# Mutational analysis of a nanobody against an archaeal transcriptional regulator

The target was a winged helix-turn-helix transcriptional regulator from Candidatus Lokiarchaeota archaeon.

Target sequence: MKPQDVEKNIQALNKVANRIINDIESEEEEDSTEDSDEETVDEIKRLIVNLLNGTEMSTPELRRYFKLSNTQIWKIMYDLENSHQIKRTDKKEGRAVVWTAN

Starting nanobody, numbered sequentially: QVQLVESGGGLVRTGGSLRLSCAASGSTSDIFFWKWYRQAPGLQREWIATILPDGSTKYASSVEGRFTGSRENEETVYLYLNNLEPEDTAVYYCEVLERSSLRNYWGQGTQVTVSS

Predicted structure:
Amino acid sequence: MKPQDVEKNIQALNKVANRIINDIESEEEEDSTEDSDEETVDEIKRLIVNLLNGTEMSTPELRRYFKLSNTQIWKIMYDLENSHQIKRTDKKEGRAVVWTAN
Amino acid sequence: QVQLVESGGGLVRTGGSLRLSCAASGSTSDIFFWKWYRQAPGLQREWIATILPDGSTKYASSVEGRFTGSRENEETVYLYLNNLEPEDTAVYYCEVLERSSLRNYWGQGTQVTVSS
């Protein structure tokens, strides 16, 4: 595993979280910055969907693997669930949701 | 690009064991995950194992406890098949995801046949 790839993903998702907060308070941010952050989030989403194809993983496992905050990982999983790319399984890890791809 | 070759398949009796190999060439340091699948005649391809970048492995419930996946290095993974049953008869495939391109690559498969 390449640690710099994981760190880059974390860095990008932190930018997206801050961007969302700033957008609520201001709509003057540059489009190019939003496009860059959206591309990085889209890459992580595609990686998760590919990883979960067949594979079952819990939200905490995905969070640890991608080194994301709880807010960051749940935003991604919610988006993927709402677009029907992933689903919840019948399994639980304690209270944790276990996911797989549709 | 990545090229994959599976090997190690063969004919074994019920209760027997095999070790399958998946050897990669090309952009092997860019591989994100390795997966094993199998496909019996007339059935859909079945996921059986995923080897994650940290080396840990996830298994389908149908094979957990009997099959073990491991990564030898950036170019080779193994799948150890133990306590084989006739229902395990299939062509076994490996798949990788190349991180930078988000492309999946597949090998040609290796046949495993389990006789009574």

All structures and binding outcomes were predictions, with no experimental measurements behind them.

## Phe32Leu and Lys58His

With leucine in place of Phe32 and histidine in place of Lys58, the nanobody was predicted to bind more strongly. In CDR1, Phe32 had rested on target Leu47 and Tyr65, whereas leucine only grazed Leu47, and binder Phe33 now reached Tyr65. In CDR2, His58 gave up lysine's salt bridge to target Glu61 but lay against Met57 as well as Thr55. The new packing may have outweighed the lost charge pair. This variant became the current lead.

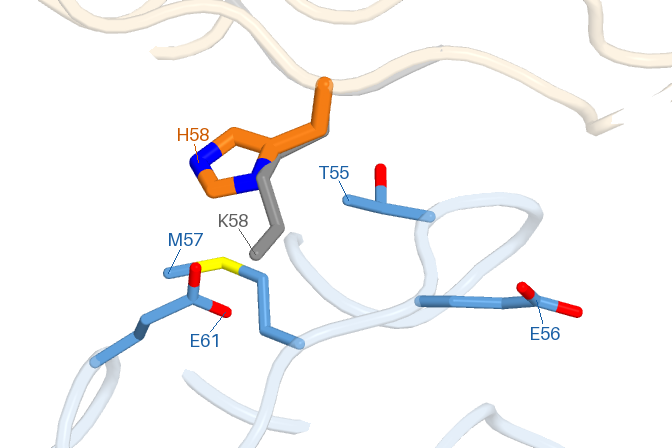
Histidine (new, orange) in place of Lys58 (old, gray, superimposed), with target Thr55, Met57 and Glu61 (blue). Each close-up shows one of several predicted models, with close polar atoms joined by dashes; the text follows the consensus of the predictions, so the two can differ.

## Pro53Arg and Glu98Leu

Introduced into the current lead, arginine in place of Pro53 and leucine in place of Glu98 produced a loss in predicted binding. Proline in CDR2 had packed against target Tyr65, which arginine only brushed. The nanobody shifted, and its Phe33 left that ring, although its Leu32 gained a backbone hydrogen bond there. Position 98 in CDR3 made no lasting contact either way.

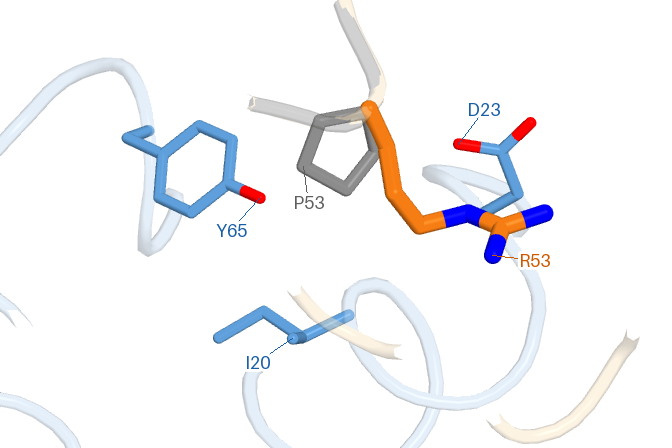
Arginine in place of Pro53, superimposed, with target Ile20, Asp23 and Tyr65.

## Leu52Val and Asn104Gln

Valine in place of Leu52, with glutamine in place of Asn104, appeared detrimental to modelled binding. Leu52 in CDR2 had spanned target Met57 and Tyr65, but the shorter valine reached only Tyr65. Gln104 in CDR3 preserved the hydrogen bond to target Asn50. The binder moved, however, and its Lys35 and Tyr37 lost hydrogen bonds to the target backbone at Leu51 and Asn53, respectively.

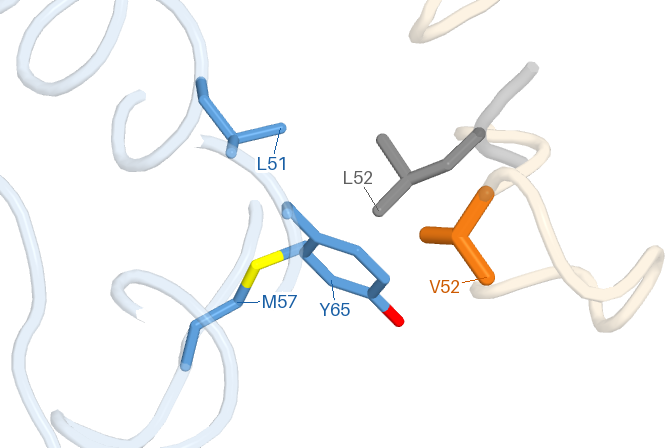
Valine in place of Leu52, with target Leu51, Met57 and Tyr65.

## Phe33Tyr and Leu52Asp

With tyrosine in place of Phe33 and aspartate in place of Leu52, predicted affinity decreased sharply. The original pair had covered target Leu47, Asn50, Leu51, Met57 and Tyr65. The variant could not be placed reliably, but this largely nonpolar patch would plausibly resist burying an added hydroxyl or charge.

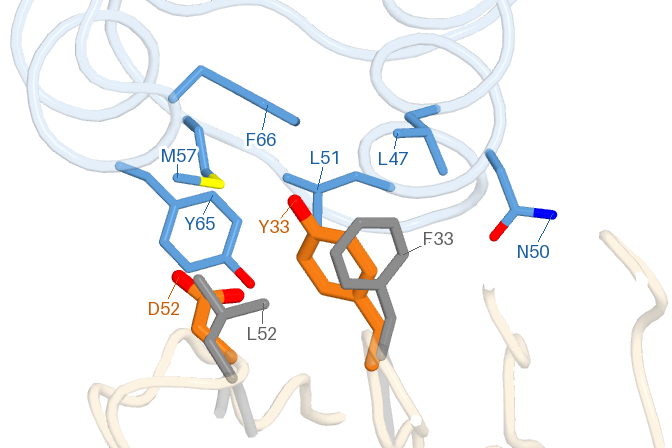
Tyrosine and aspartate in place of Phe33 and Leu52, laid onto the lead's pose near target Leu51, Met57 and Tyr65.

## Leu32Arg and Thr50Ile

Arginine in place of Leu32 and isoleucine in place of Thr50 made computed binding much weaker. No dependable pose emerged. Isoleucine lacks the hydroxyl with which Thr50 in CDR2 could hydrogen-bond to target Thr55, and arginine would bring a charge near target Leu47, so either mutation could have been responsible.

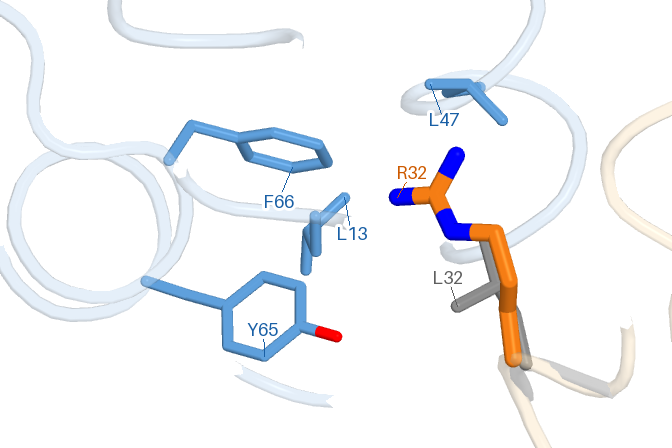
Arginine in place of Leu32, laid onto the lead's pose near target Leu47, Tyr65 and Phe66.

## Pro53Val, Tyr59Met and Arg99Leu

With valine in place of Pro53, methionine in place of Tyr59 and leucine in place of Arg99, the nanobody was expected to bind more weakly. Val53 stayed on target Tyr65, adding a backbone hydrogen bond there and contact with Asn9. Leu99 in CDR3 met target Val16, while position 59 lost a marginal contact. Binder Phe33 and Asp54 both left target Tyr65, which may have outweighed the gains.

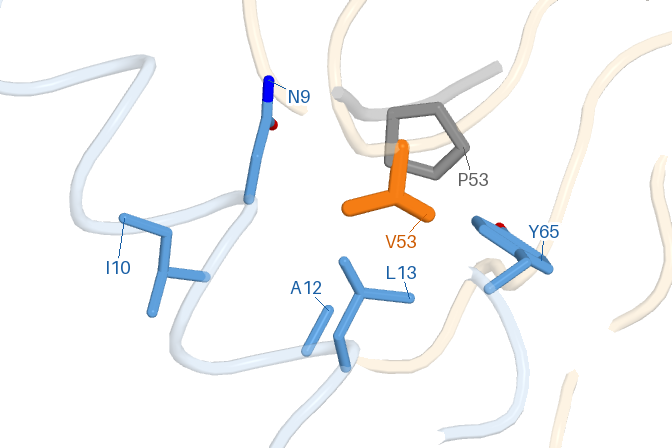
Valine in place of Pro53, with target Asn9, Leu13 and Tyr65.

## Phe33Trp and Leu52Val

In the current lead, tryptophan in place of Phe33 and valine in place of Leu52 produced a loss in modelled binding. Tryptophan kept phenylalanine's partners and added a hydrogen bond to target Asn50. Valine again fell short of target Met57, a possible cause, although the larger ring might also have fitted less well.

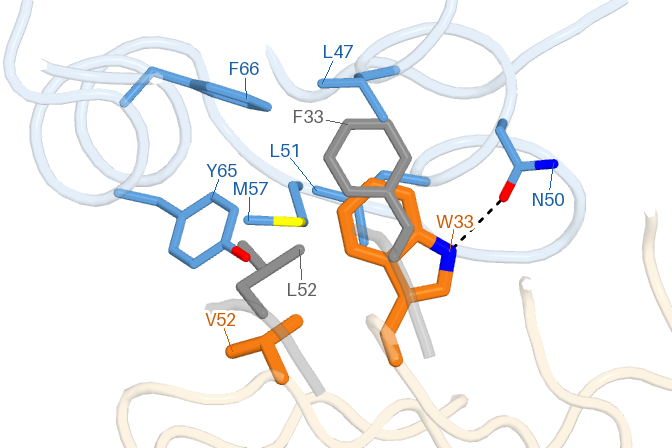
Tryptophan and valine in place of Phe33 and Leu52, with target Asn50, Met57 and Tyr65.

## Pro53Arg and Glu98Gln

Arginine in place of Pro53, with glutamine in place of Glu98, appeared inconsequential for predicted binding, and the lead was retained. In a shifted pose, Arg53 reached target Ile21 and exchanged packing on Tyr65 for a backbone hydrogen bond. Only position 98 distinguished this from the earlier, less favorable Arg53 variant. It engaged the target in neither, so its contacts did not explain the difference.

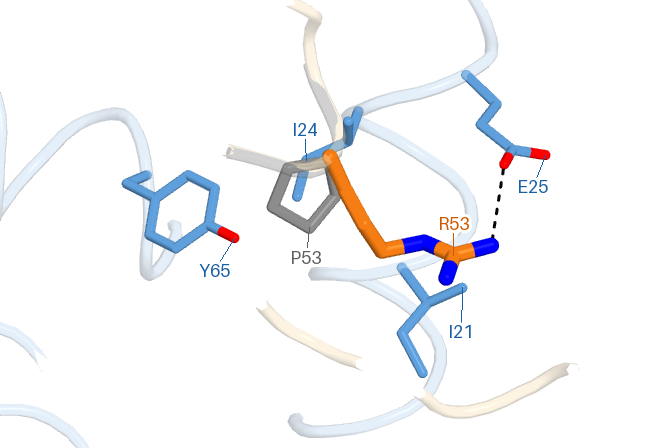
Arginine in place of Pro53, superimposed, with target Ile21, Glu25 and Tyr65.

## Leu102Glu and Arg103Gln

As a result of glutamate in place of Leu102 and glutamine in place of Arg103, predicted affinity increased. Leu102 in CDR3 had merely leaned on target Arg46, whereas glutamate formed a salt bridge with it. Position 103 had no stable contact before or after. Charge pairing was the likelier explanation, though it was not tested alone. Both mutations were carried forward.

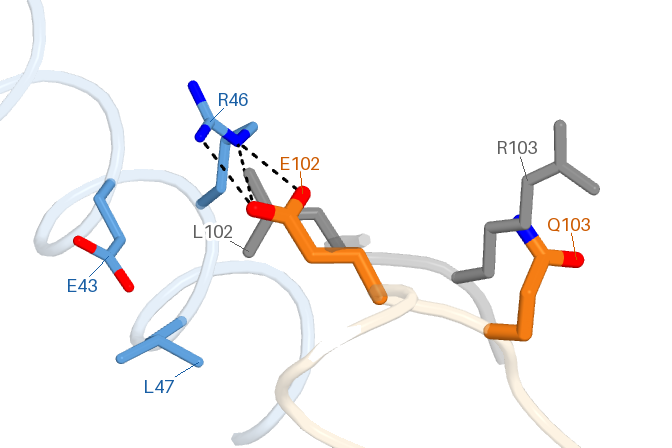
Glutamate and glutamine in place of Leu102 and Arg103, with target Glu43, Arg46 and Leu47.

## Asp30Tyr, Leu52Ala and Arg99Leu

Tyrosine in place of Asp30, alanine in place of Leu52 and leucine in place of Arg99 made computed binding far weaker. In the current lead, Arg99 formed a salt bridge with target Glu43, which leucine could not supply. Ala52 lost target Met57. Tyr30 and Leu99 both found target Ala17, but the binder shifted and its Phe33 left target Leu47 and Asn50, suggesting that the new contacts came at the expense of central ones.

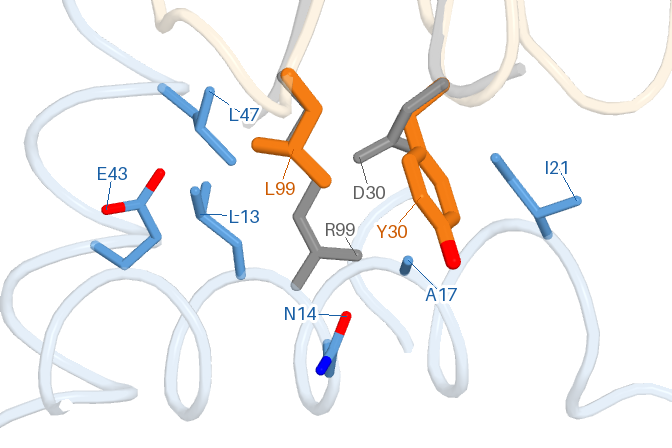
Leucine and tyrosine in place of Arg99 and Asp30, superimposed, with target Leu13, Ala17 and Glu43.

## Leu97Arg and Arg99Lys

With arginine in place of Leu97 and lysine in place of Arg99, the nanobody was predicted to bind far more weakly. Leu97 in CDR3 had packed against target Asn50, which arginine only skimmed in an altered pose. Lys99 kept the positive charge but not the salt bridge to target Glu43, so charge alone seemed insufficient.

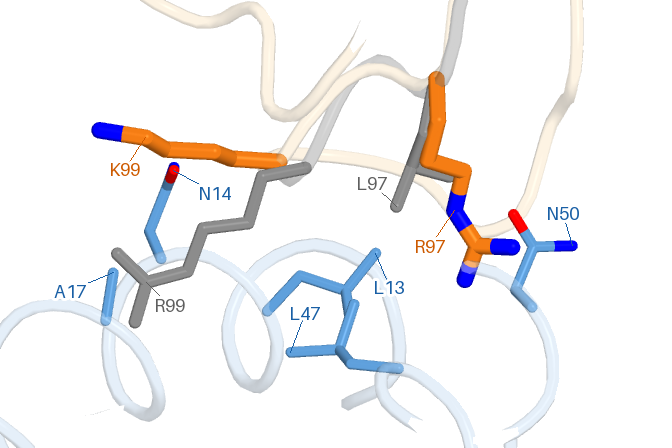
Lysine and arginine in place of Arg99 and Leu97, superimposed, with target Leu13, Leu47 and Asn50.

## Leu52Tyr and Arg99Tyr

Introduced together, tyrosines in place of Leu52 and Arg99 produced a large loss in modelled binding. The pose was too uncertain to assign contacts. Removing the charge that paired with target Glu43, or crowding target Met57 and Tyr65 with a ring, could have contributed.

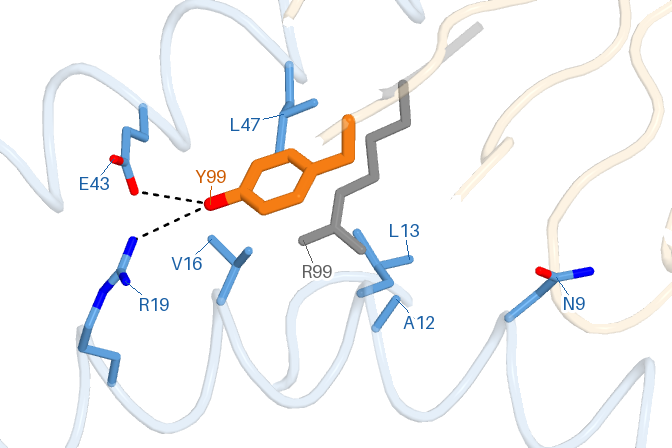
Tyrosine in place of Arg99, with target Leu13, Glu43 and Leu47.

## His58Lys and Leu97Val

Lysine in place of His58, with valine in place of Leu97, appeared strongly detrimental to predicted binding. Lysine restored the salt bridge to target Glu61, and valine still touched target Asn50. The cost may have lain elsewhere: binder Phe33 lost target Leu47 and Asn50, and binder Lys35 lost its hydrogen bond to the backbone of target Leu51.

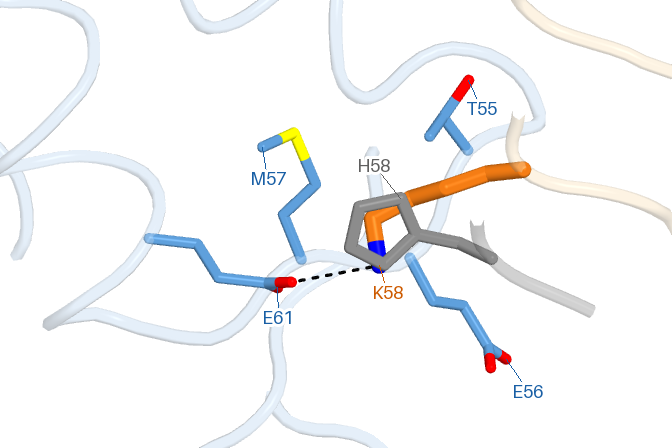
Lysine in place of His58, with target Thr55, Met57 and Glu61.

## Thr50Tyr and Arg99Ser

With tyrosine in place of Thr50 and serine in place of Arg99, computed affinity fell steeply. No reliable complex was obtained. Tyrosine was perhaps too bulky to reproduce threonine's hydrogen bond to target Thr55, and serine could not form a salt bridge with target Glu43.

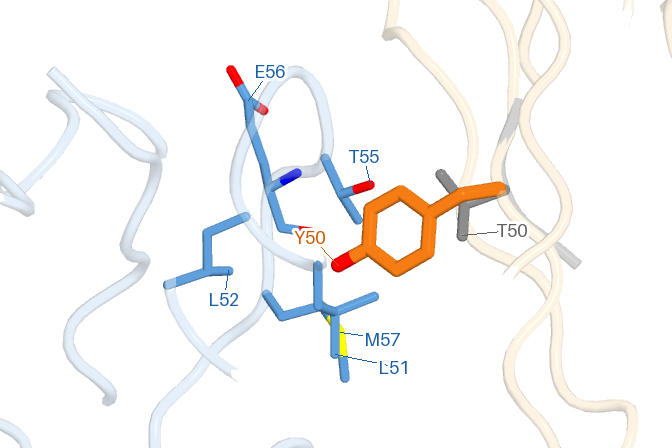
Tyrosine in place of Thr50, laid onto the lead's pose near target Leu51, Thr55 and Met57.

## Thr28Ile, Phe33Trp and Tyr59Thr

Isoleucine in place of Thr28, tryptophan in place of Phe33 and threonine in place of Tyr59 made predicted binding weaker. Tryptophan again added a hydrogen bond to target Asn50, while positions 28 and 59 stayed peripheral. Binder Asp54 and His58 lost packing against target Tyr65 and Glu61, respectively, but no single mutation could be blamed.

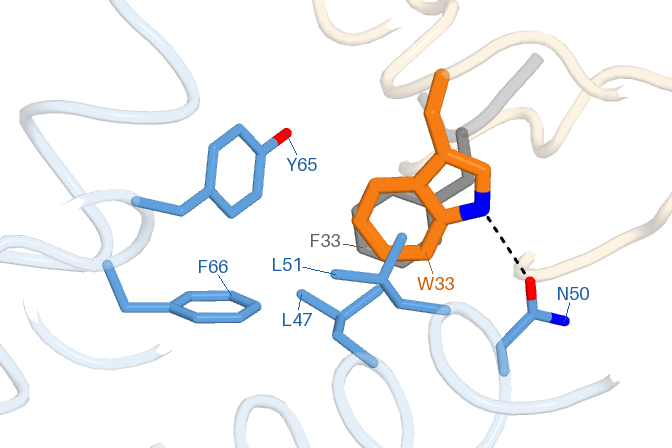
Tryptophan in place of Phe33, with target Leu47, Asn50, Leu51 and Tyr65.

## Pro53Met, Asp54Asn and Ser56Val

With methionine in place of Pro53, asparagine in place of Asp54 and valine in place of Ser56, the nanobody was predicted to bind more strongly. Met53 traded proline's packing on target Val6 and Tyr65 for a backbone hydrogen bond to Tyr65, possibly because removing proline freed a backbone amide. Asn54 remained against that ring, and Val56 grazed target Glu61. As the pose shifted, binder Leu32 took over from Phe33 on target Leu47 and Tyr65. All three CDR2 mutations were kept.

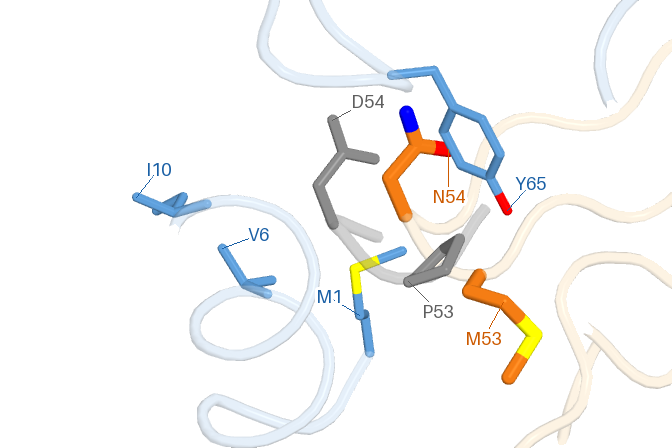
Asparagine and methionine in place of Asp54 and Pro53, with target Val6, Ile10 and Tyr65.

## Final design and target preferences

This last variant was the best overall, with far stronger predicted binding than the start. It carried Leu32, Met53, Asn54, Val56, His58, Glu102 and Gln103.

Final sequence: QVQLVESGGGLVRTGGSLRLSCAASGSTSDILFWKWYRQAPGLQREWIATILMNGVTHYASSVEGRFTGSRENEETVYLYLNNLEPEDTAVYYCEVLERSSEQNYWGQGTQVTVSS

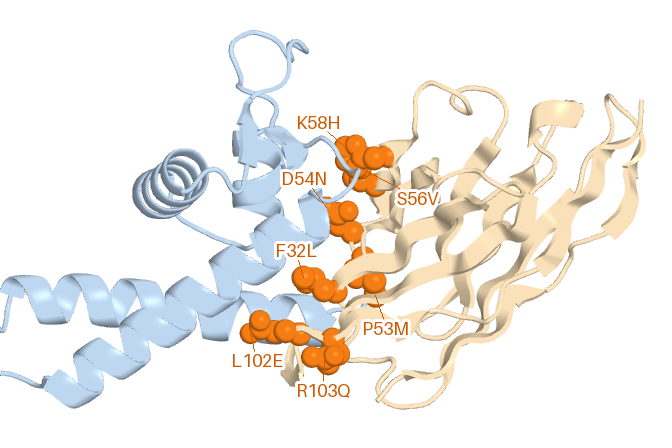
The final complex, with the target pale blue, the binder pale orange and the mutated side chains as orange spheres.

Because mutations always came in groups, preferences at single positions remained inferences. The predictions favored nonpolar binder residues (Leu32, Phe33 and Leu52) over the target patch of Leu47, Leu51, Met57, Tyr65 and Phe66, with backbone hydrogen bonds from binder positions 32 and 53 to Tyr65. Along target residues 50 to 57, the binder relied on the Lys35 amine for bonds to the backbone, small polar Thr50 and Asn104 for further hydrogen bonds, and Trp47, His58 and Leu97 for packing. An acid at binder position 102 suited target Arg46 despite nearby Glu43. Arginine was favored at position 99, although it finally lay against target Leu47 without its earlier salt bridge.

The predictions argued against shrinking, enlarging or charging binder Leu52, enlarging Phe33 or Thr50, and replacing Leu97 or Arg99. Every such variant fared worse, even when it gained a hydrogen bond, a salt bridge or peripheral packing.